User: The target is deoxycytidine triphosphate deaminase from Gammaproteobacteria: MKELDTQTRTELEAAAFRRLLAHLDTHKEVQNIDLMILADFCRNCLSKWMVAAAEERAVPLDYEAAREYVYGMPYNEWKTRYQQPATAEQQAAFEARQAAKREAAQIQGVS
The starting nanobody, numbered sequentially rather than by an antibody scheme: EVQLLESGGGEVQPGGSLRLSCAASGFTVSYTPMSWYRQAPGKQREWVSEILSVGSTTYAESVKGRFTISRDNAKNTLYLQMSSLRAEDTAVYYCATTLFDYDDPYKDADKYWGQGTLVTVKP

Reply: All structures and binding outcomes here are computed predictions, not measurements.

User: True or false: V54→S would boost the binder's predicted affinity.

Reply: False; predicted affinity stays level. In CDR2, V54 rests against target A92, while serine only grazes A92 and E95, suggesting that this contact matters little. The start remains the running best.

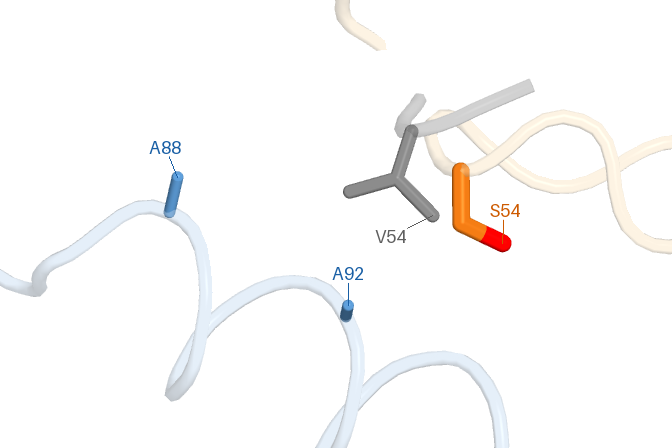
V54→S near target A88 and A92, with the old side chain gray, the new one orange and target residues blue. Each close-up shows one of several predicted models, with close polar atoms joined by dashes; the text counts only contacts that most of the models share.

User: Indicate whether D104→Y raises, lowers or preserves binding.

Reply: It lowers predicted binding. In CDR3, D104 hydrogen-bonds to target N44 and forms a salt bridge with R67. A neutral ring cannot supply that charge, though the variant has no reliable pose to confirm this explanation.

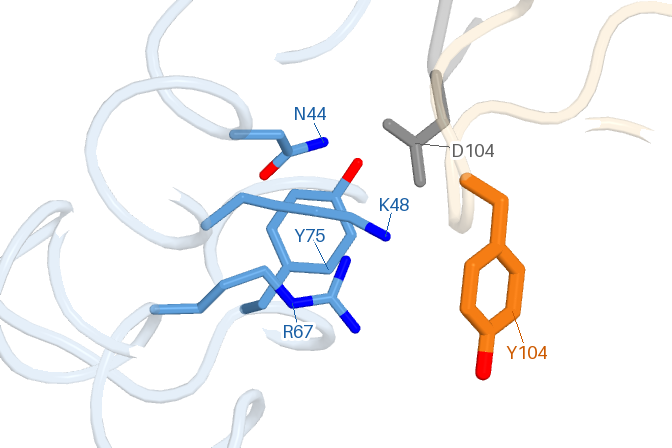
D104→Y laid onto the earlier pose, near target N44, R67 and Y75.

User: Which direction does affinity move with Y102→K/D104→L?

Reply: Downward, in the prediction. Binder Y102, also in CDR3, lies against target I33, Q91, F94 and E95 and hydrogen-bonds to E95. Both its ring and the D104 acid are removed, but the new pose is uncertain and neither replacement can be singled out.

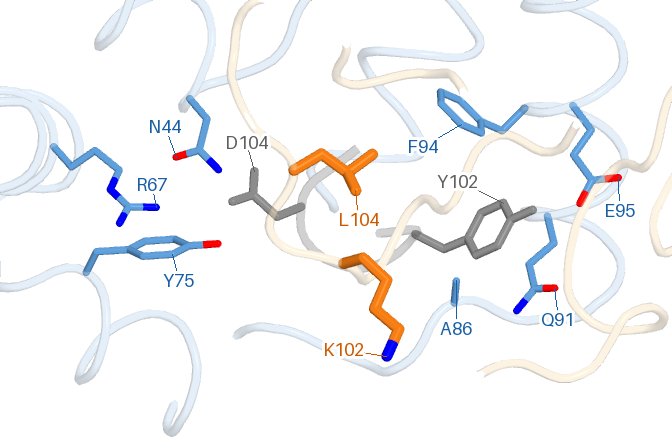
Y102→K/D104→L laid onto the earlier pose, near target N44, R67, F94 and E95.

User: Would Y106→L make a stronger or weaker binder?

Reply: Weaker, as modelled. Y106 in CDR3 touches target M36, N44, C45 and K48. Purely hydrophobic leucine may suit this partly polar patch less well, although its contacts cannot be placed with confidence.

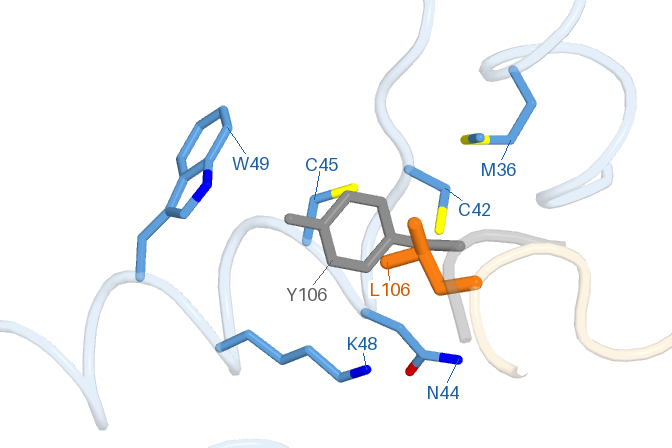
Y106→L beside target M36, N44, C45 and K48.

User: Is D104→I/P105→G predicted to strengthen or weaken binding?

Reply: It is predicted to weaken it. Binder P105 nestles against target N32, I33, M36 and F94. Glycine could loosen CDR3 while isoleucine removes the neighboring acid, but no dependable pose shows what happens.

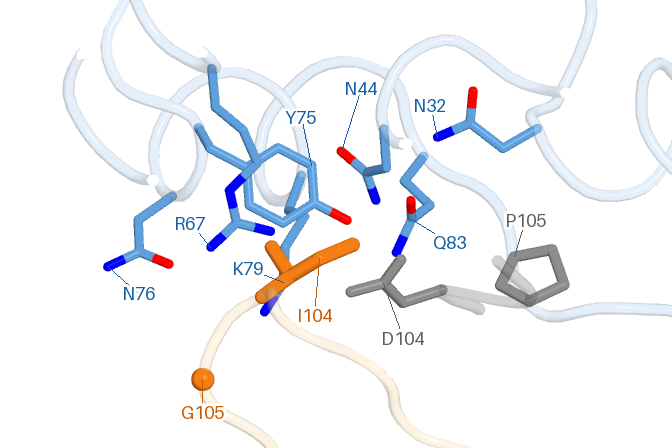
D104→I/P105→G laid onto the earlier pose, near target N32, N44 and R67.

User: True or false: Y106→D would boost affinity.

Reply: True, predicted affinity rises sharply. Aspartate still touches target M36 and N44, reaches C42, and adds hydrogen bonds with N44 and K48 and a salt bridge with K48. Binder D104 also gains bonds to target Y75 and K79. An acid apparently complements the lysine better than a ring does. This design becomes the running best.

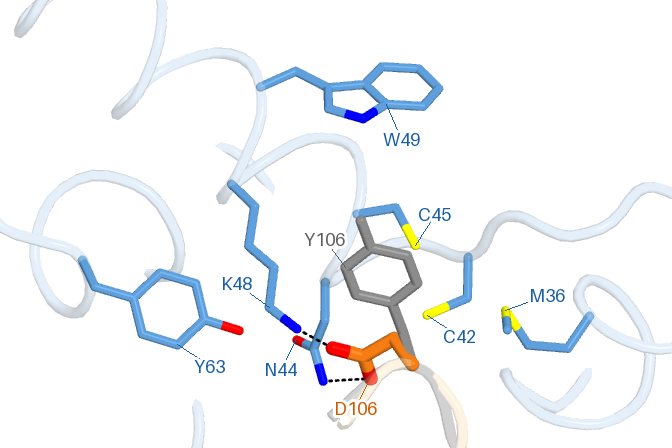
Y106→D beside target M36, C42, N44 and K48.

User: Does P33→Y raise, lower or preserve binding?

Reply: It preserves predicted binding. Either residue at this CDR1 position leans on target E95. Target R102 gains contact with binder W47 and is no longer close to the like-charged binder K111, yet there is no clear benefit, so proline stays.

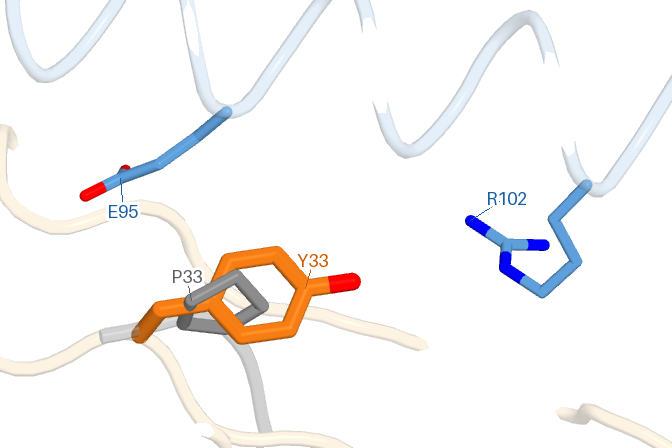
P33→Y near target E95 and R102.

User: Which way does affinity move with T57→R/D106→N?

Reply: Steeply downward, by prediction. Position 57 in CDR2 makes no steady contact with either side chain. Binder N106 touches target C45 and keeps a backbone hydrogen bond with K48, but loses the salt bridge and the bond to N44. The missing charge is the likely cause, though the pair does not isolate it.

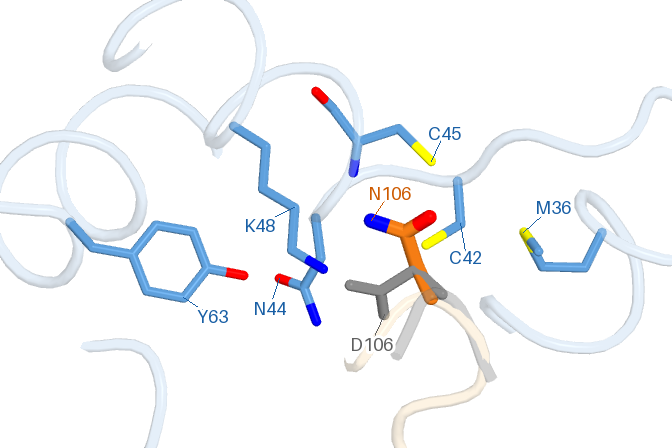
D106→N beside target N44, C45 and K48.

User: With P33→M, would you call the binder stronger or weaker?

Reply: Stronger, in the model. Methionine lies against target E95 as proline does, while binder W47 gains contact with target R102, and binder Y102 with target A86. Tyrosine brings some of the same changes without a gain, so the contacts do not fully explain this. M33 joins D106 in the running best.

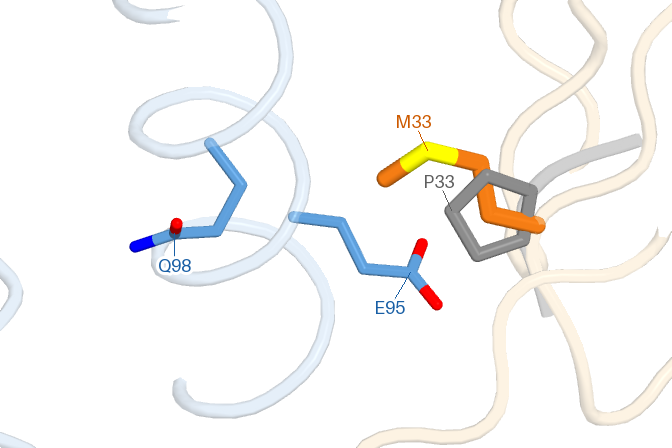
P33→M near target E95 and Q98.

User: Is Y31→S/T32→Y predicted to strengthen or weaken binding?

Reply: It is predicted to strengthen it. In CDR1, Y31 only brushes target E95, whereas S31 makes a backbone hydrogen bond with Q91; position 32 grazes E95 either way. The pose shifts, adding hydrogen bonds from binder Y37 to target R102 and from binder S53 to target Q91. The gain may come from this reseating, and both replacements are carried forward.

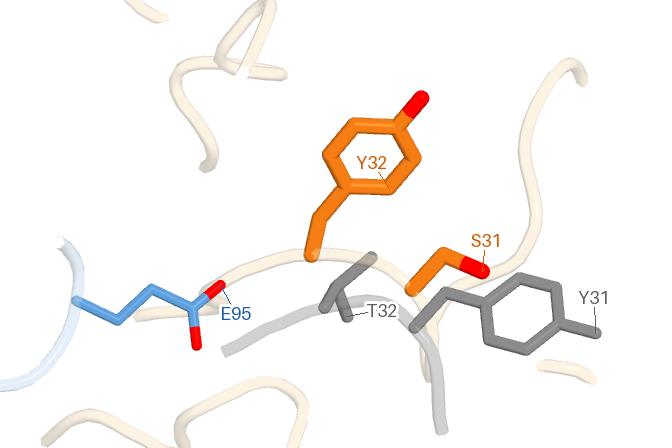
Y31→S/T32→Y near target E95.

User: True or false: D104→I would boost affinity.

Reply: False; predicted affinity falls sharply. In the running best, D104 hydrogen-bonds to target N32, N44 and Y75. Isoleucine instead meets M36 and F94 in a shifted pose, with a backbone bond to K48. These contacts seem a poor substitute for the polar network.

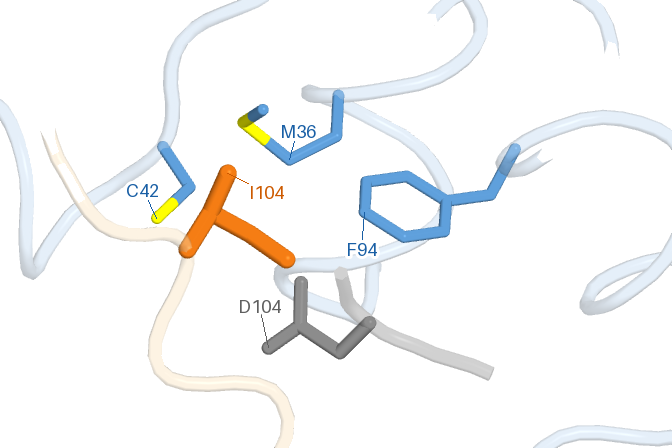
D104→I near target M36, C42 and F94, with the old binder laid onto the new pose.

User: Indicate whether Y102→F raises, lowers or preserves binding.

Reply: It lowers predicted binding. Phenylalanine keeps the ring contacts with target Q91, F94 and E95 but lacks the hydroxyl that bonds to E95. That hydrogen bond therefore appears to matter.

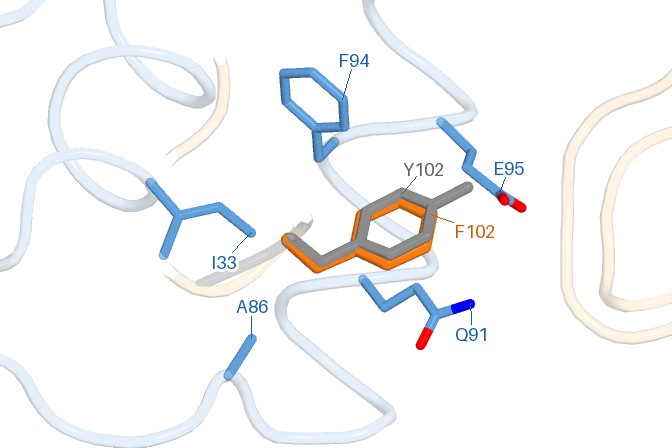
Y102→F beside target Q91, F94 and E95.

User: Where does affinity go with K107→A/K111→E?

Reply: Downward, as computed. In CDR3, K107 touches target M36 and holds D40 through a salt bridge and a hydrogen bond to its backbone; alanine merely skims N44. Binder E111 removes a positive charge near target R102 but finds no steady partner. Losing the D40 bonds plausibly outweighs any relief from repulsion.

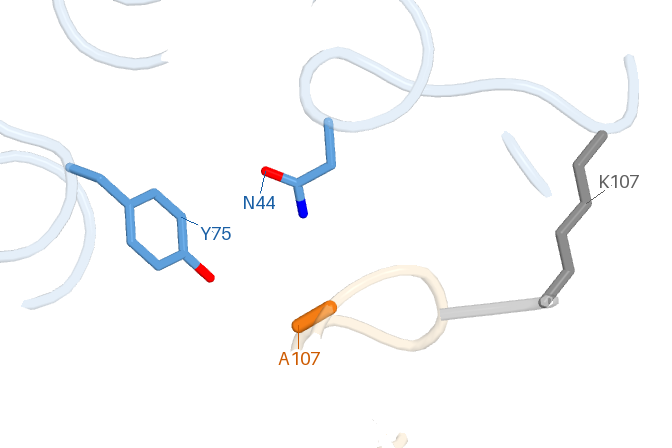
K107→A near target N44 and Y75, with the old binder laid onto the new pose.

User: Would S31→I/F100→M give a stronger or weaker binder?

Reply: Much weaker, by prediction. Binder I31 retains the backbone bond with target Q91. In CDR3, F100 spans target F94 and Q98, while methionine reaches only F94. The loss of a broad aromatic face may be responsible, but a cost from isoleucine cannot be excluded.

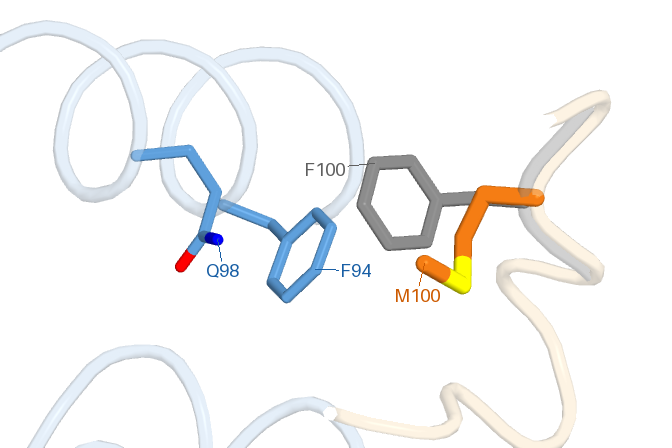
F100→M beside target F94 and Q98.

User: Is D104→Q predicted to strengthen or weaken binding?

Reply: It is predicted to weaken it greatly. Glutamine rests on target Y75 without aspartate's hydrogen bonds to N32, N44 and Y75. Polarity alone seems insufficient: every replacement tried here fits a need for a short, acidic side chain.

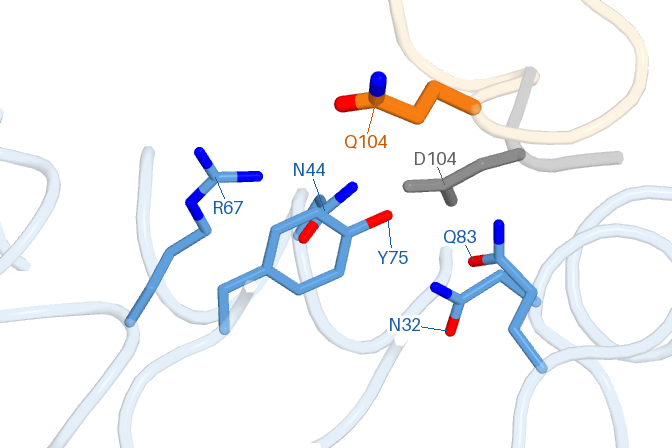
D104→Q among target N32, N44, R67 and Y75.

User: True or false: T58→E/Y102→F would boost affinity.

Reply: False; modelled affinity drops a long way. T58 in CDR2 touches target E103, whereas glutamate makes no lasting contact, perhaps because the two acids repel. Binder F102 again lacks the bond to target E95, and the bonds from binder Y37 to target R102 and binder S53 to target Q91 also disappear.

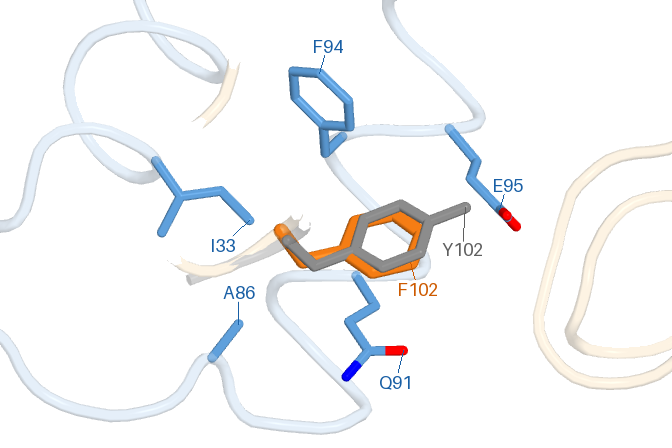
Y102→F beside target I33, Q91, F94 and E95.

User: Does E50→Y raise, lower or preserve binding?

Reply: It lowers predicted binding. E50 in CDR2 forms a salt bridge with target R102. Tyrosine lies against A99 and R102 instead, which apparently does not repay the lost charge pair.

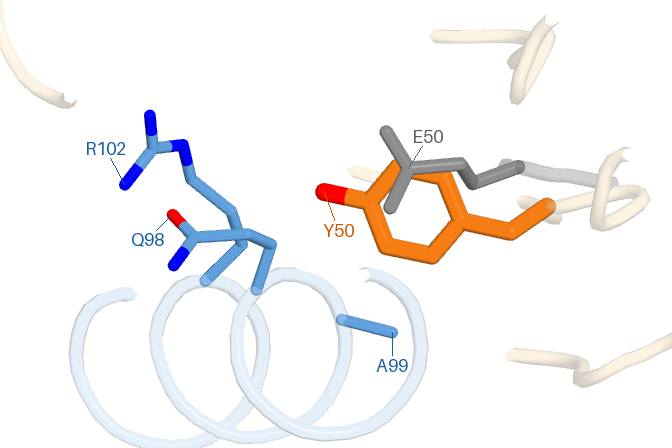
E50→Y near target Q98, A99 and R102.

User: Which direction does affinity move with F100→W?

Reply: Nowhere; predicted affinity stays put. Tryptophan covers target F94 and Q98 as phenylalanine does, suggesting that either aromatic serves. Contacts elsewhere are both gained and lost, and the running best keeps F100.

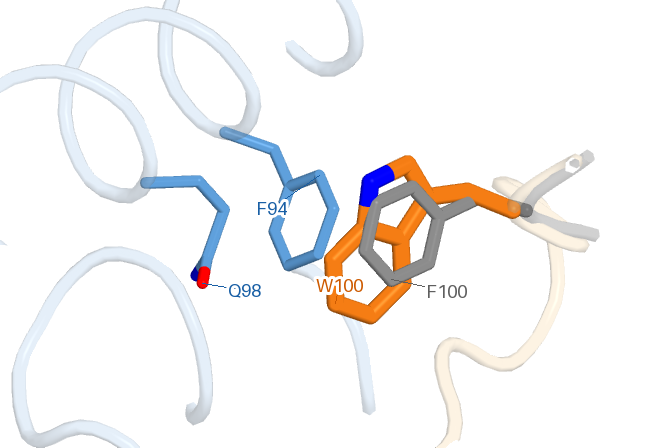
F100→W beside target F94 and Q98.

User: If S31→Y/L52→Y were made, would the binder be stronger or weaker?

Reply: Neither; predicted binding is comparable. In CDR2, L52 touches target E95, and tyrosine extends that contact to Q98 and A99. However, binder Y31 loses the backbone bond with target Q91, and binder D108 loses its salt bridge with target K48. Gains and losses may cancel, and neither replacement is kept.

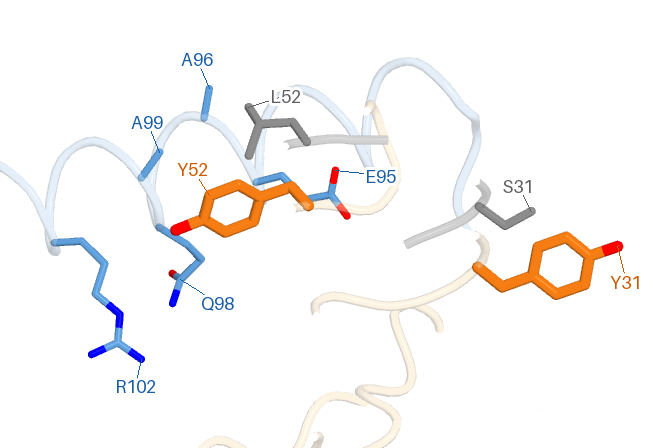
S31→Y/L52→Y near target E95, Q98 and A99.

User: Which design is best overall?

Reply: The one carrying Y31→S/T32→Y/P33→M/Y106→D. It is predicted to bind far better than the start, with a confidently modelled interface.

Its sequence: EVQLLESGGGEVQPGGSLRLSCAASGFTVSSYMMSWYRQAPGKQREWVSEILSVGSTTYAESVKGRFTISRDNAKNTLYLQMSSLRAEDTAVYYCATTLFDYDDPDKDADKYWGQGTLVTVKP

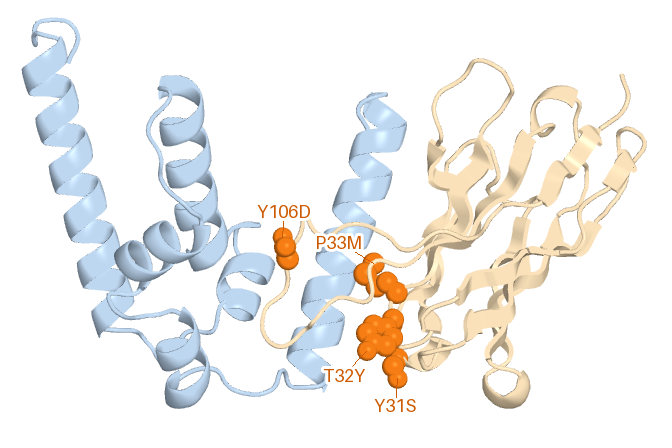
The whole final complex, with the target pale blue, the binder pale orange and side chains that differ from the start as orange spheres.

User: What does this target want from a binder?

Reply: The predictions favor a CDR3 with well-placed charges: aspartate at 104 for target N32, N44 and Y75, aspartates at 106 and 108 for target K48, and probably lysine at 107 for target D40. Beside these, they favor rings around target F94: phenylalanine or tryptophan at 100, tyrosine at 102 with its hydroxyl bonded to target E95, and probably proline at 105.

Along the target helix from Q91 to Q106, the favored binder has methionine at 33 against E95 and Q98, glutamate at 50 paired with R102, and the S31/Y32 combination. Binder Y37, W47, S53 and T58 add supporting contacts.

The predictions argue against replacing the binder's acids at 50, 104 or 106 with neutral residues, even polar ones, or removing the hydroxyl at 102. Paired replacements also caution, less directly, against losing the ring at 100 or placing an acid at 58 beside target E103.